Substitutions in a minibinder against a putative exported protein from Bordetella

The target is a putative exported protein from Bordetella, with this sequence: MRADRHAWLLAACLAPALAAAGPLRVENRLAECVRVQPGLRSVEHNVVLQRFDLTVVRPIGDCGCKSALVAYQASVVREDGTRGASQSGVFGAMRSGPRILPLASDAALLGERPVALGLGCAPAD

The starting minibinder has this sequence: MEEKEYLIIIKNPKGYSQSEVEKIIKETLKKYGIDLTFQSKNDNLSIFTALIKNPPEILKKLKADKNGVAKIKDGDIESLVIFIPLKELQ

Computed backbone of the complex, before any changes:
């Protein structure tokens, strides 16, 4: 990696396994406030974990949120275009940096299928 | 004698509020010098990170198994808490 800055290493990094940012489609209703760059998906103890880099452009209160939490909703996208709900939750959005979210508590639920990740304001406490 | 960053997954036992379980686990881990930083949560799981000083010693005291899973009890509440070195997630 360090030894070669030629495009051919970048092309290898764009291999289909990761090219579509994996099978993750982000539907961000807070795009004026936060940006999400998907990272590695992993499985630990049958929990599917999604890493992403969060960039906070401005506080999410400027997008109408009542807290510093972003709500996420993960859905598996089936071949016929229908969606199956997987997991919903919240993550903190006060600062930029890496985030790790659970997408499923059963890795077989997701398989290699695309996941739609919806982002919006969390309910106020 | 080293500090390592860990991902910490708290699995909420059925029948208990997630906030109550999180409070118990946070208080228990603080006794071992582990201060949790929130990452995310859903109805079944809470995810945190923490810097753990001397992880083999601390995890042994918490009775974590070879897979990093500890059972943390307080009264009738028993929670599975999973400790994963953050670098292993890449």
């Amino acid at each position: 990696m360090r030894a070669d800055r030629h495009a051919w290493l970048l092309a290898a990094c764009l291999a289909p396994a990761l090219a579509a940012a994996g099978p993750l489609r982000v539907e961000n209703r807070l795009a004026e406030c936060v940006r999400v760059q998907p990272g590695l998906r992993s499985v630990e103890h049958n929990v599917v974990l999604q890493r992403f880099d969060l960039t906070v452009v401005r506080p999410i209160g400027d997008c109408g949120c009542k807290s510093a939490l972003v709500a996420y909703q993960a859905s598996v996208v089936r071949e016929d275009g229908t969606r199956g709900a997987s997991q919903s939750g919240v993550f903190g959005a006060m600062r930029s940096g890496p985030r790790i979210l659970p997408l499923a508590s059963d890795a077989a639920l997701l398989g290699e299928r695309p996941v739609a990740l919806g982002l919006g304001c969390a309910p106020a406490d | 004698m080293e500090e390592k960053e860990y991902l910490i997954i708290i699995k909420n036992p059925k029948g208990y509020s997630q906030s109550e379980v999180e409070k118990i686990i946070k208080e228990t881990l603080k006794k071992y010098g582990i201060d949790l930083t929130f990452q995310s949560k859903n109805d079944n799981l809470s995810i945190f990170t923490a810097l753990i000083k001397n992880p083999p010693e601390i995890l042994k005291k918490l009775k974590a198994d070879k897979n990093g899973v500890a059972k943390i009890k307080d009264g009738d509440i028993e929670s599975l808490v999973i400790f994963i070195p953050l670098k292993e997630l890449q």

All structures and binding effects here are model predictions, and experiments might show something different.

1. Q: What happens when the starting binder takes Lys41 to Ala, Asn42 to Arg and Leu89 to Asp? A: By the model, the mutant is less likely to bind, so the start remains the working design. In the binder's second strand, Ala41 keeps the backbone hydrogen bond with target Val90 but no longer rests against it. Arg42 keeps the hydrogen bond to target Gln87, adds one to Ser105 and lies against Gln87 and Pro102. In the binder's tail, Asp89 loses target Glu44, possibly because the two negative charges repel.

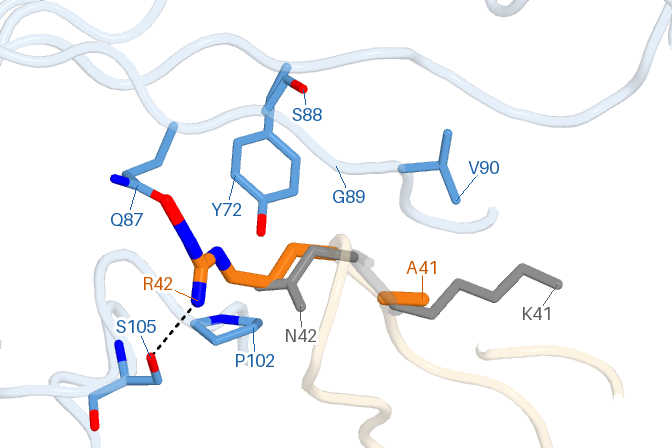
Binder Asn42 to Arg and Lys41 to Ala, with old side chains in gray, new ones in orange, and target residues including Gln87, Val90 and Ser105 in blue. The close-ups each come from a single predicted structure, whose polar contacts are dashed; the text counts only contacts that most of the models share.

2. Q: How does Ile47 to Leu, in the binder's third strand, fare? A: The model finds it more likely to bind, and it becomes the working design. Isoleucine touches target Pro102, while leucine reaches Ile100 as well. The two side chains are the same size, so branching farther from the backbone probably fits this nonpolar patch better in the present pose.

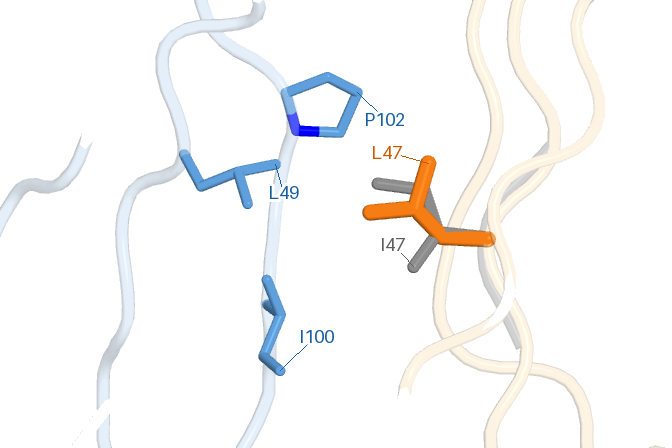
Binder Ile47 to Leu, with target Leu49, Ile100 and Pro102.

3. Q: What follows from binder Phe38 to Leu, Leu47 to Val and Ile84 to Trp? A: Predicted binding becomes far less likely, and the mutant is dropped. Leu38, in the second strand, loses target Phe91, as does binder Ser40. Val47 keeps target Ile100 and Pro102, and Trp84, in the fifth strand, touches target His45 as well as Glu44. Binder Ile9 and Val69 gain target Leu49 and His45, respectively. The lost aromatic contact is a plausible cause, though this mutant does not isolate it.

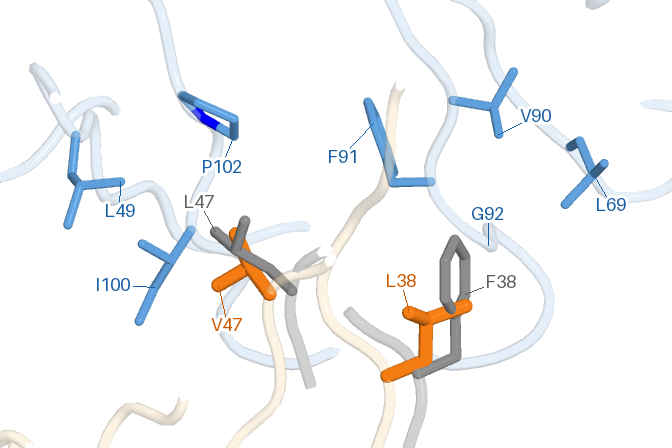
Binder Leu47 to Val and Phe38 to Leu, with target Phe91, Ile100 and Pro102.

4. Q: What does Ser79 to Ile do in the binder's fifth strand? A: It leaves the modelled chance of binding about the same and is not kept. Neither side chain has a lasting contact with the target. A hydrogen bond appears between binder Lys11 and the backbone of target His45, without evident benefit.

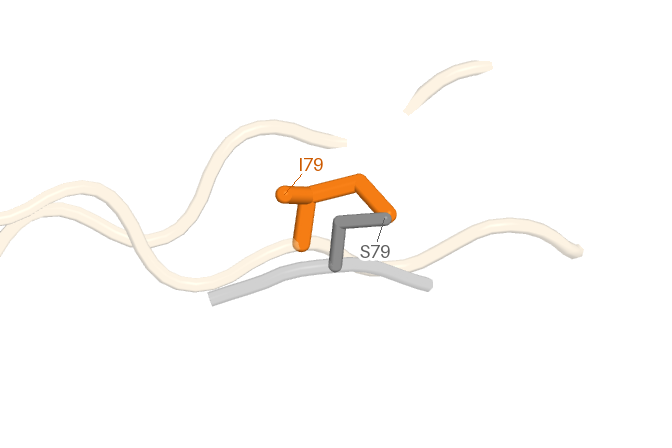
Binder Ser79 to Ile, with no target residue near enough to draw.

5. Q: How does the binder respond to Lys41 to Val, Leu47 to Met and Leu89 to Trp? A: It is far less likely to bind, by the model, so the working design stands. Val41 loses the backbone pairing with target Val90 and only grazes Gln87 and Ser88. Met47 keeps target Pro102 but loses Ile100, and Trp89 gives up both target Glu44 and a hydrogen bond to Arg51. The binder shifts, parting its Phe38 from target Phe91 and its Ser40 from target Ile100 and Leu101. The substitutions together seem to unseat the second strand.

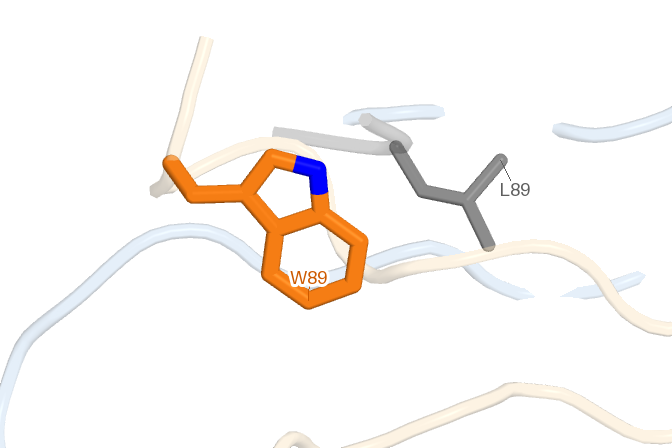
Binder Leu89 to Trp, with the old binder overlaid on the new pose and no target residue in drawing range.

6. Q: What comes of binder Gln39 to Leu, Ser40 to Ala and Leu45 to Ile? A: This mutant is predicted to be more likely to bind, and all three substitutions enter the working design. Leu39 trades a hydrogen bond to the backbone of target Ile100 for close contact with Arg99 and Ile100. Ala40 also gives up a bond to that backbone but stays against target Phe91 and Leu101. Ile45, in the third strand, adds target Ser105 to Val47 and Pro102. Elsewhere, binder Lys11 bonds to the backbone of target His45, and binder Asn42 and Leu47 reach target Pro102 and Leu49, respectively. A snugger nonpolar fit may outweigh the lost bonds, though the credit belongs to the group.

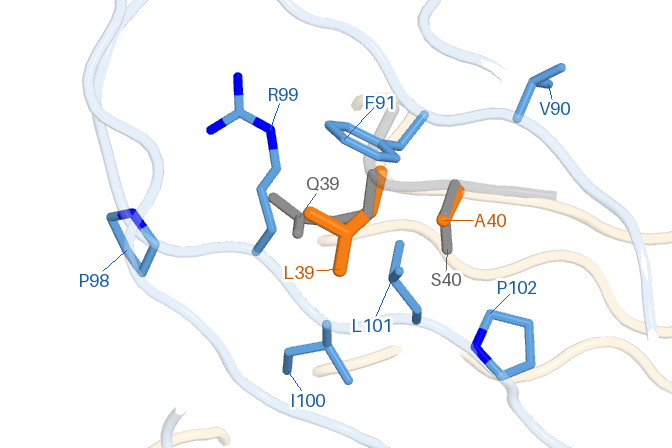
Binder Ser40 to Ala and Gln39 to Leu, with target Phe91, Arg99, Ile100 and Leu101.

7. Q: What if the binder takes Asn44 to Met, Ile45 to Arg and Leu86 to Glu? A: The model makes binding far less likely, and none is kept. The binder adopts a different pose. Its loop residue Met44 touches target Ser86, where asparagine bonds to Ser105. Arg45 loses target Val47, Pro102 and Ser105, and Glu86 loses a faint contact with target Ile100. A charge at binder position 45 probably suits that largely nonpolar patch poorly.

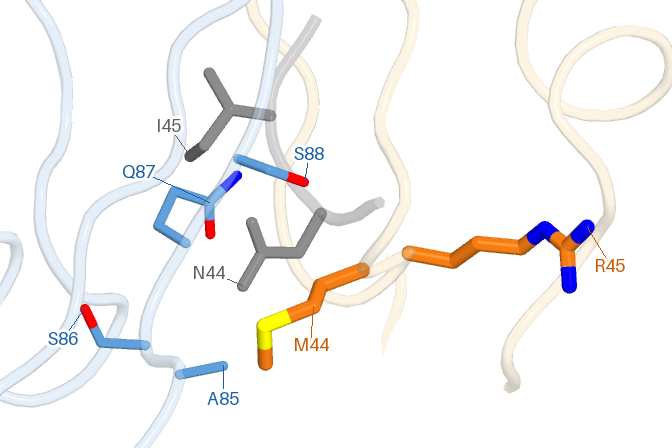
Binder Asn44 to Met and Ile45 to Arg, with target Ser86 and Gln87 and the old binder overlaid on the new pose.

8. Q: What is the effect of binder Phe38 to Arg alone? A: The mutant is less likely to bind, by the model, and Phe38 stays. Arginine finds no stable partner, and both it and binder Ala40 lose target Phe91. Since leucine also loses this contact in mutant 3, the site appears to prefer a broad aromatic ring to a charged or smaller nonpolar side chain.

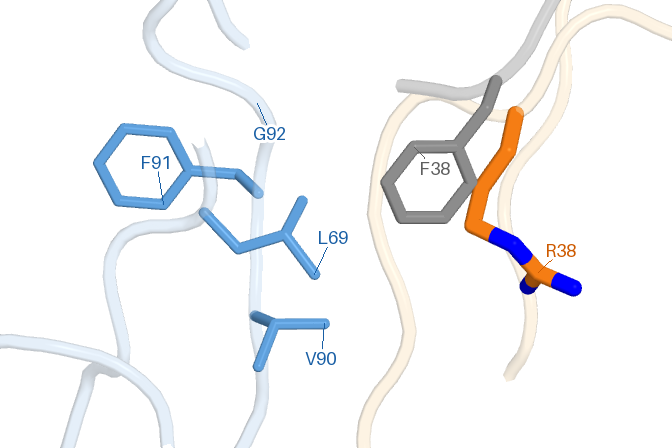
Binder Phe38 to Arg, with target Val90, Phe91 and Gly92.

9. Q: How do binder Ile45 to Gln, Val69 to Leu and Leu89 to Phe fare together? A: Binding is less likely in the model, so the working design is unchanged. Gln45 keeps only target Pro102, and binder Leu69, in the fourth strand, makes a fainter contact with target His45 than valine does. Phe89 keeps its backbone bond to target Arg51 and leans on that residue instead of Glu44. Binder Asn42 and Asn44 gain hydrogen bonds to target Tyr72 and Gln87, respectively, while binder Ala40, Asn42 and Leu47 lose target Leu101, Pro102 and Leu49. The polar gains may not repay the lost packing.

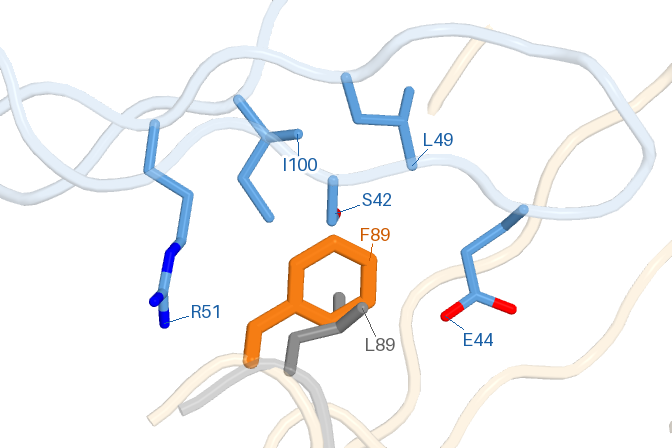
Binder Leu89 to Phe, with target Glu44, Leu49, Arg51 and Ile100.

10. Q: What results from binder Ala40 to Leu, Asn42 to Gln and Leu89 to Val? A: The model judges the mutant far less likely to bind, and it is set aside. In the working design, Ala40 meets target Phe91 and Leu101, Asn42 meets target Gln87 and Pro102, and Leu89 meets target Glu44 and Arg51. The mutant cannot be placed reliably, so no new contacts explain the result. Crowding by leucine, where alanine and serine both fit, is one possibility.

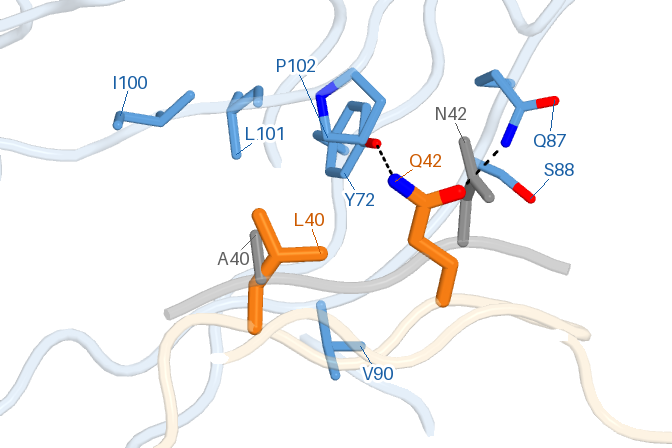
Binder Asn42 to Gln and Ala40 to Leu, with target Tyr72, Gln87, Leu101 and Pro102.

11. Q: What does binder Ile84 to Val do? A: By the model, the mutant is about as likely to bind, and Ile84 is retained. Both side chains rest against target Glu44, which suggests that isoleucine's extra carbon contributes little.

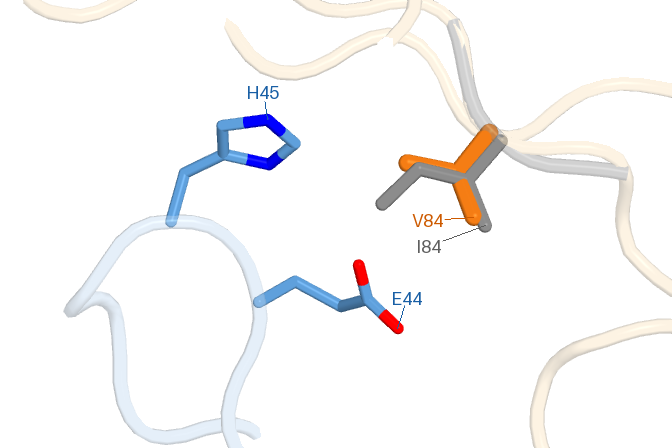
Binder Ile84 to Val, with target Glu44 and His45.

12. Q: How does Pro56 to Glu, in the binder's second helix, turn out? A: The predicted likelihood of binding hardly moves, and the substitution is not adopted. Neither residue holds a contact with the target, so the new charge probably lies outside the interface.

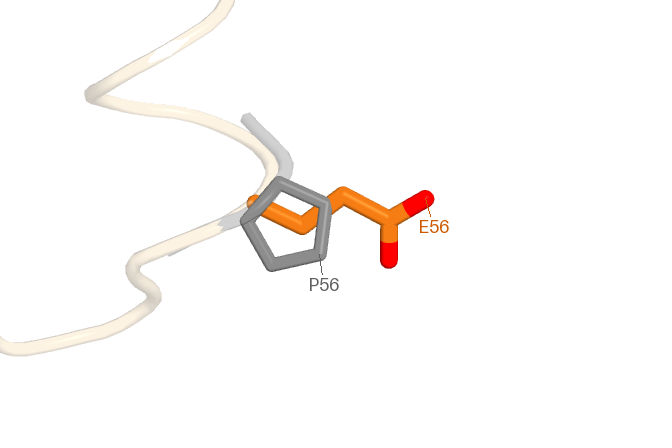
Binder Pro56 to Glu, with no target residue close enough to show.

13. Q: What happens with Asn67 to Lys in a binder loop? A: Binding is about equally likely in the model, and Asn67 stays. The asparagine's backbone forms a hydrogen bond to target His45, whereas lysine only brushes that residue. This bond therefore seems dispensable.

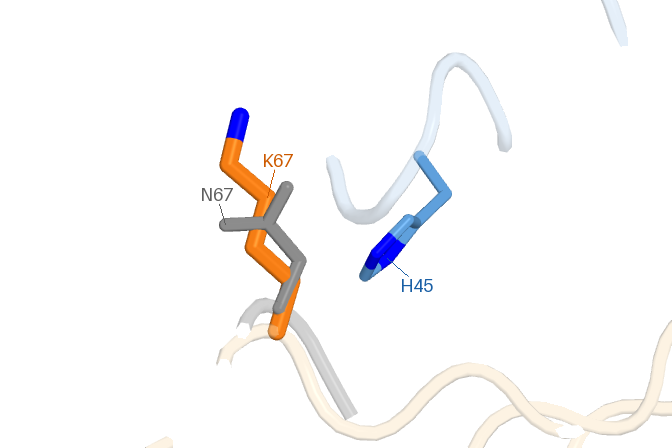
Binder Asn67 to Lys, with target His45.

14. Q: What is the effect of binder Asn44 to Asp? A: The model sees no clear change in the chance of binding, so the working design keeps Asn44. Both residues form a hydrogen bond to target Ser105. Aspartate has nearly the same shape and can also accept a bond from a hydroxyl, which may explain the tolerance.

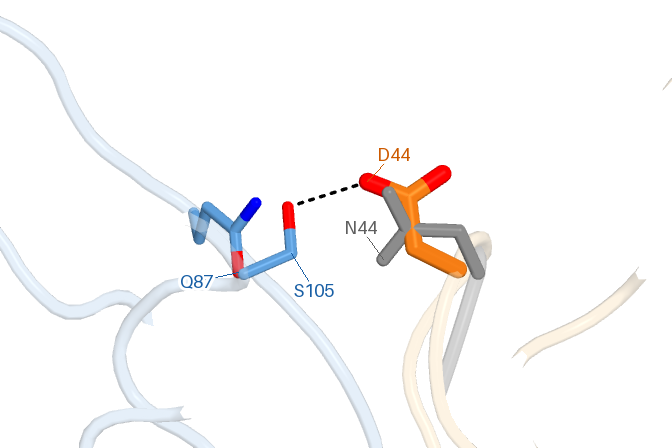
Binder Asn44 to Asp, with target Gln87 and Ser105.

15. Q: What follows from binder Ile82 to Ser, Leu86 to Ile and Leu89 to Asp? A: The mutant is less likely to bind, by the model, and is dropped. Ser82, in the fifth strand, stays against target His45 and adds a hydrogen bond to it. Ile86 loses a light touch on target Ile100, and Asp89 loses both target Glu44 and Arg51. As in mutant 1, aspartate may be unwelcome beside the target's glutamate, though again it is not tested alone.

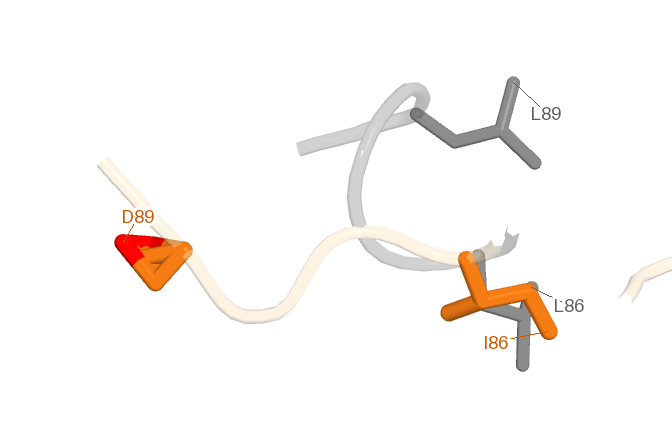
Binder Leu89 to Asp and Leu86 to Ile, with the old binder overlaid on the new pose and no target residue near enough to draw.

16. Q: How does the binder fare with Leu39 to Ala, Asn42 to Ile and Ile45 to Ser? A: It is predicted to be far less likely to bind, and the working design stands. Ala39 only skims target Phe91 and Ile100, where leucine lies against Arg99 and Ile100. Ile42 leaves target Gln87 and Pro102 for Tyr72 and Gly89, losing a hydrogen bond, and Ser45 lets go of the target. As the pose moves, binder Leu86 settles against target Ile100, but binder Lys11, Ala40 and Leu47 lose target His45, Leu101 and Leu49, respectively. Shrinking two nonpolar side chains while removing an amide plausibly costs both packing and polar support.

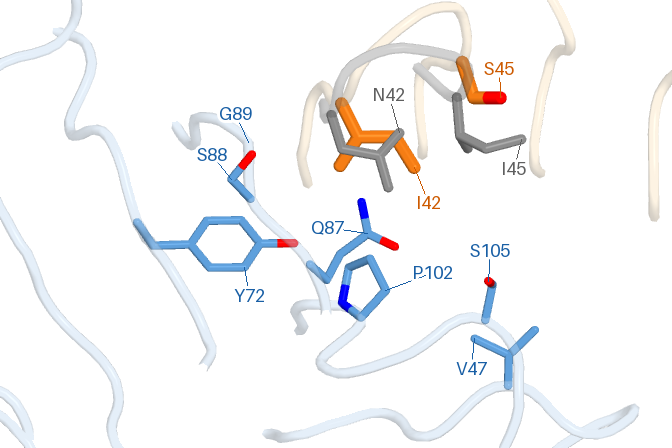
Binder Asn42 to Ile and Ile45 to Ser, with target Val47, Tyr72, Gln87, Gly89 and Pro102.

17. Q: What comes of binder Tyr16 to Phe, Ala40 to Ser and Leu47 to Ile? A: By the model, the mutant is more likely to bind, and it becomes the working design. Loop position 16 has no lasting target contact with either residue. The pose shifts, and Ser40 leaves target Phe91 and Leu101 to sit against Pro102 and form hydrogen bonds with Tyr72, Gln87 and the backbone of Ser88. Ile47 keeps target Pro102 but loses Leu49, Ile100 and Leu101. Binder Leu7 moves from target Ile100 to Leu49, and binder Phe38 from target Phe91 to Gly89, while binder Ile9 gains target Val47 and binder Leu39 loses target Arg99. The serine's new bonds may help, but Ser40 and Ile47 both restore starting residues, so their value seems to depend on the pose and the surrounding sequence.

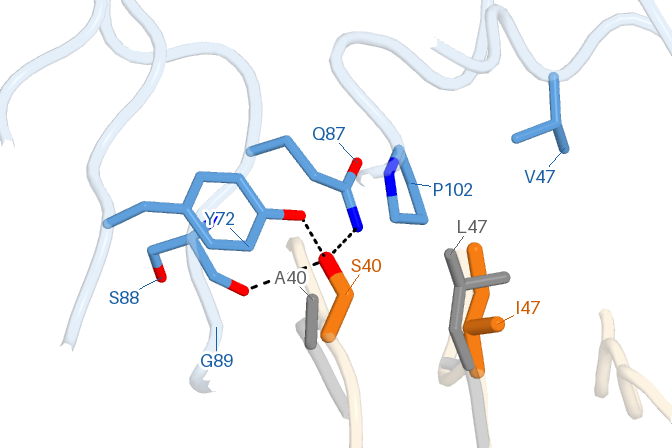
Binder Ala40 to Ser and Leu47 to Ile, with target Tyr72, Gln87, Ser88 and Pro102 and the old binder overlaid on the new pose.

Mutant 17 is the best design overall, with this sequence: MEEKEYLIIIKNPKGFSQSEVEKIIKETLKKYGIDLTFLSKNDNISIFTALIKNPPEILKKLKADKNGVAKIKDGDIESLVIFIPLKELQ

Its interface is confidently predicted, and by the model it is far more likely to bind than the start. The net substitutions are Tyr16 to Phe, Gln39 to Leu and Leu45 to Ile.

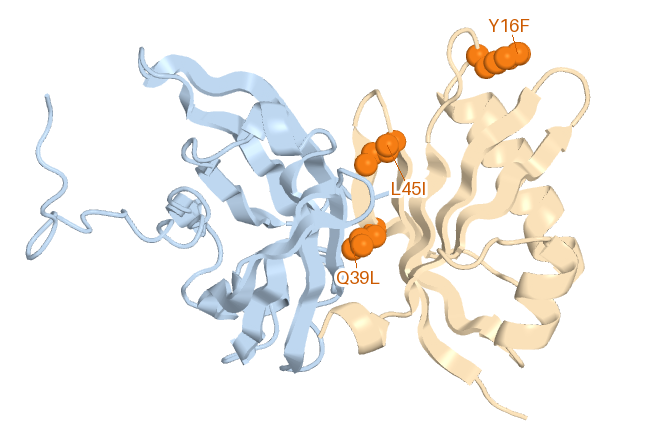
The final complex, with the target in pale blue, the binder in pale orange and side chains that differ from the start as orange spheres.

The predictions favor a binder whose second strand pairs with a target strand, through backbone bonds from binder Leu39 to target Val90 and from binder Lys41 to target Ser88. Along this binder strand, they favor an aromatic ring at 38 beside target Gly89 and Val90, leucine at 39, a small residue at 40 (serine in the final pose), and asparagine at 42 to bond with target Ser86, Gln87 and Ser105.

Around that strand, they favor medium-sized nonpolar side chains. Binder Ile45 covers target Val47, and isoleucine or leucine at binder position 47, depending on the pose, covers target Pro102. Binder Leu89 lies against target Glu44, Leu49 and Ile100, with its backbone bonded to Arg51. Binder Leu7, Ile9, Lys11, Ile82 and Ile84 add contacts along the target stretch from Glu44 to Leu49.

The clearest thing to avoid is arginine at binder position 38, which lowers predicted binding on its own. Polar or charged residues at 45, bulk at 40, and replacements of Lys41, Asn42 or Leu89 also look unfavorable, though that evidence comes only from combined substitutions. The single substitutions tried at binder positions 44, 56, 67, 79 and 84 make little predicted difference.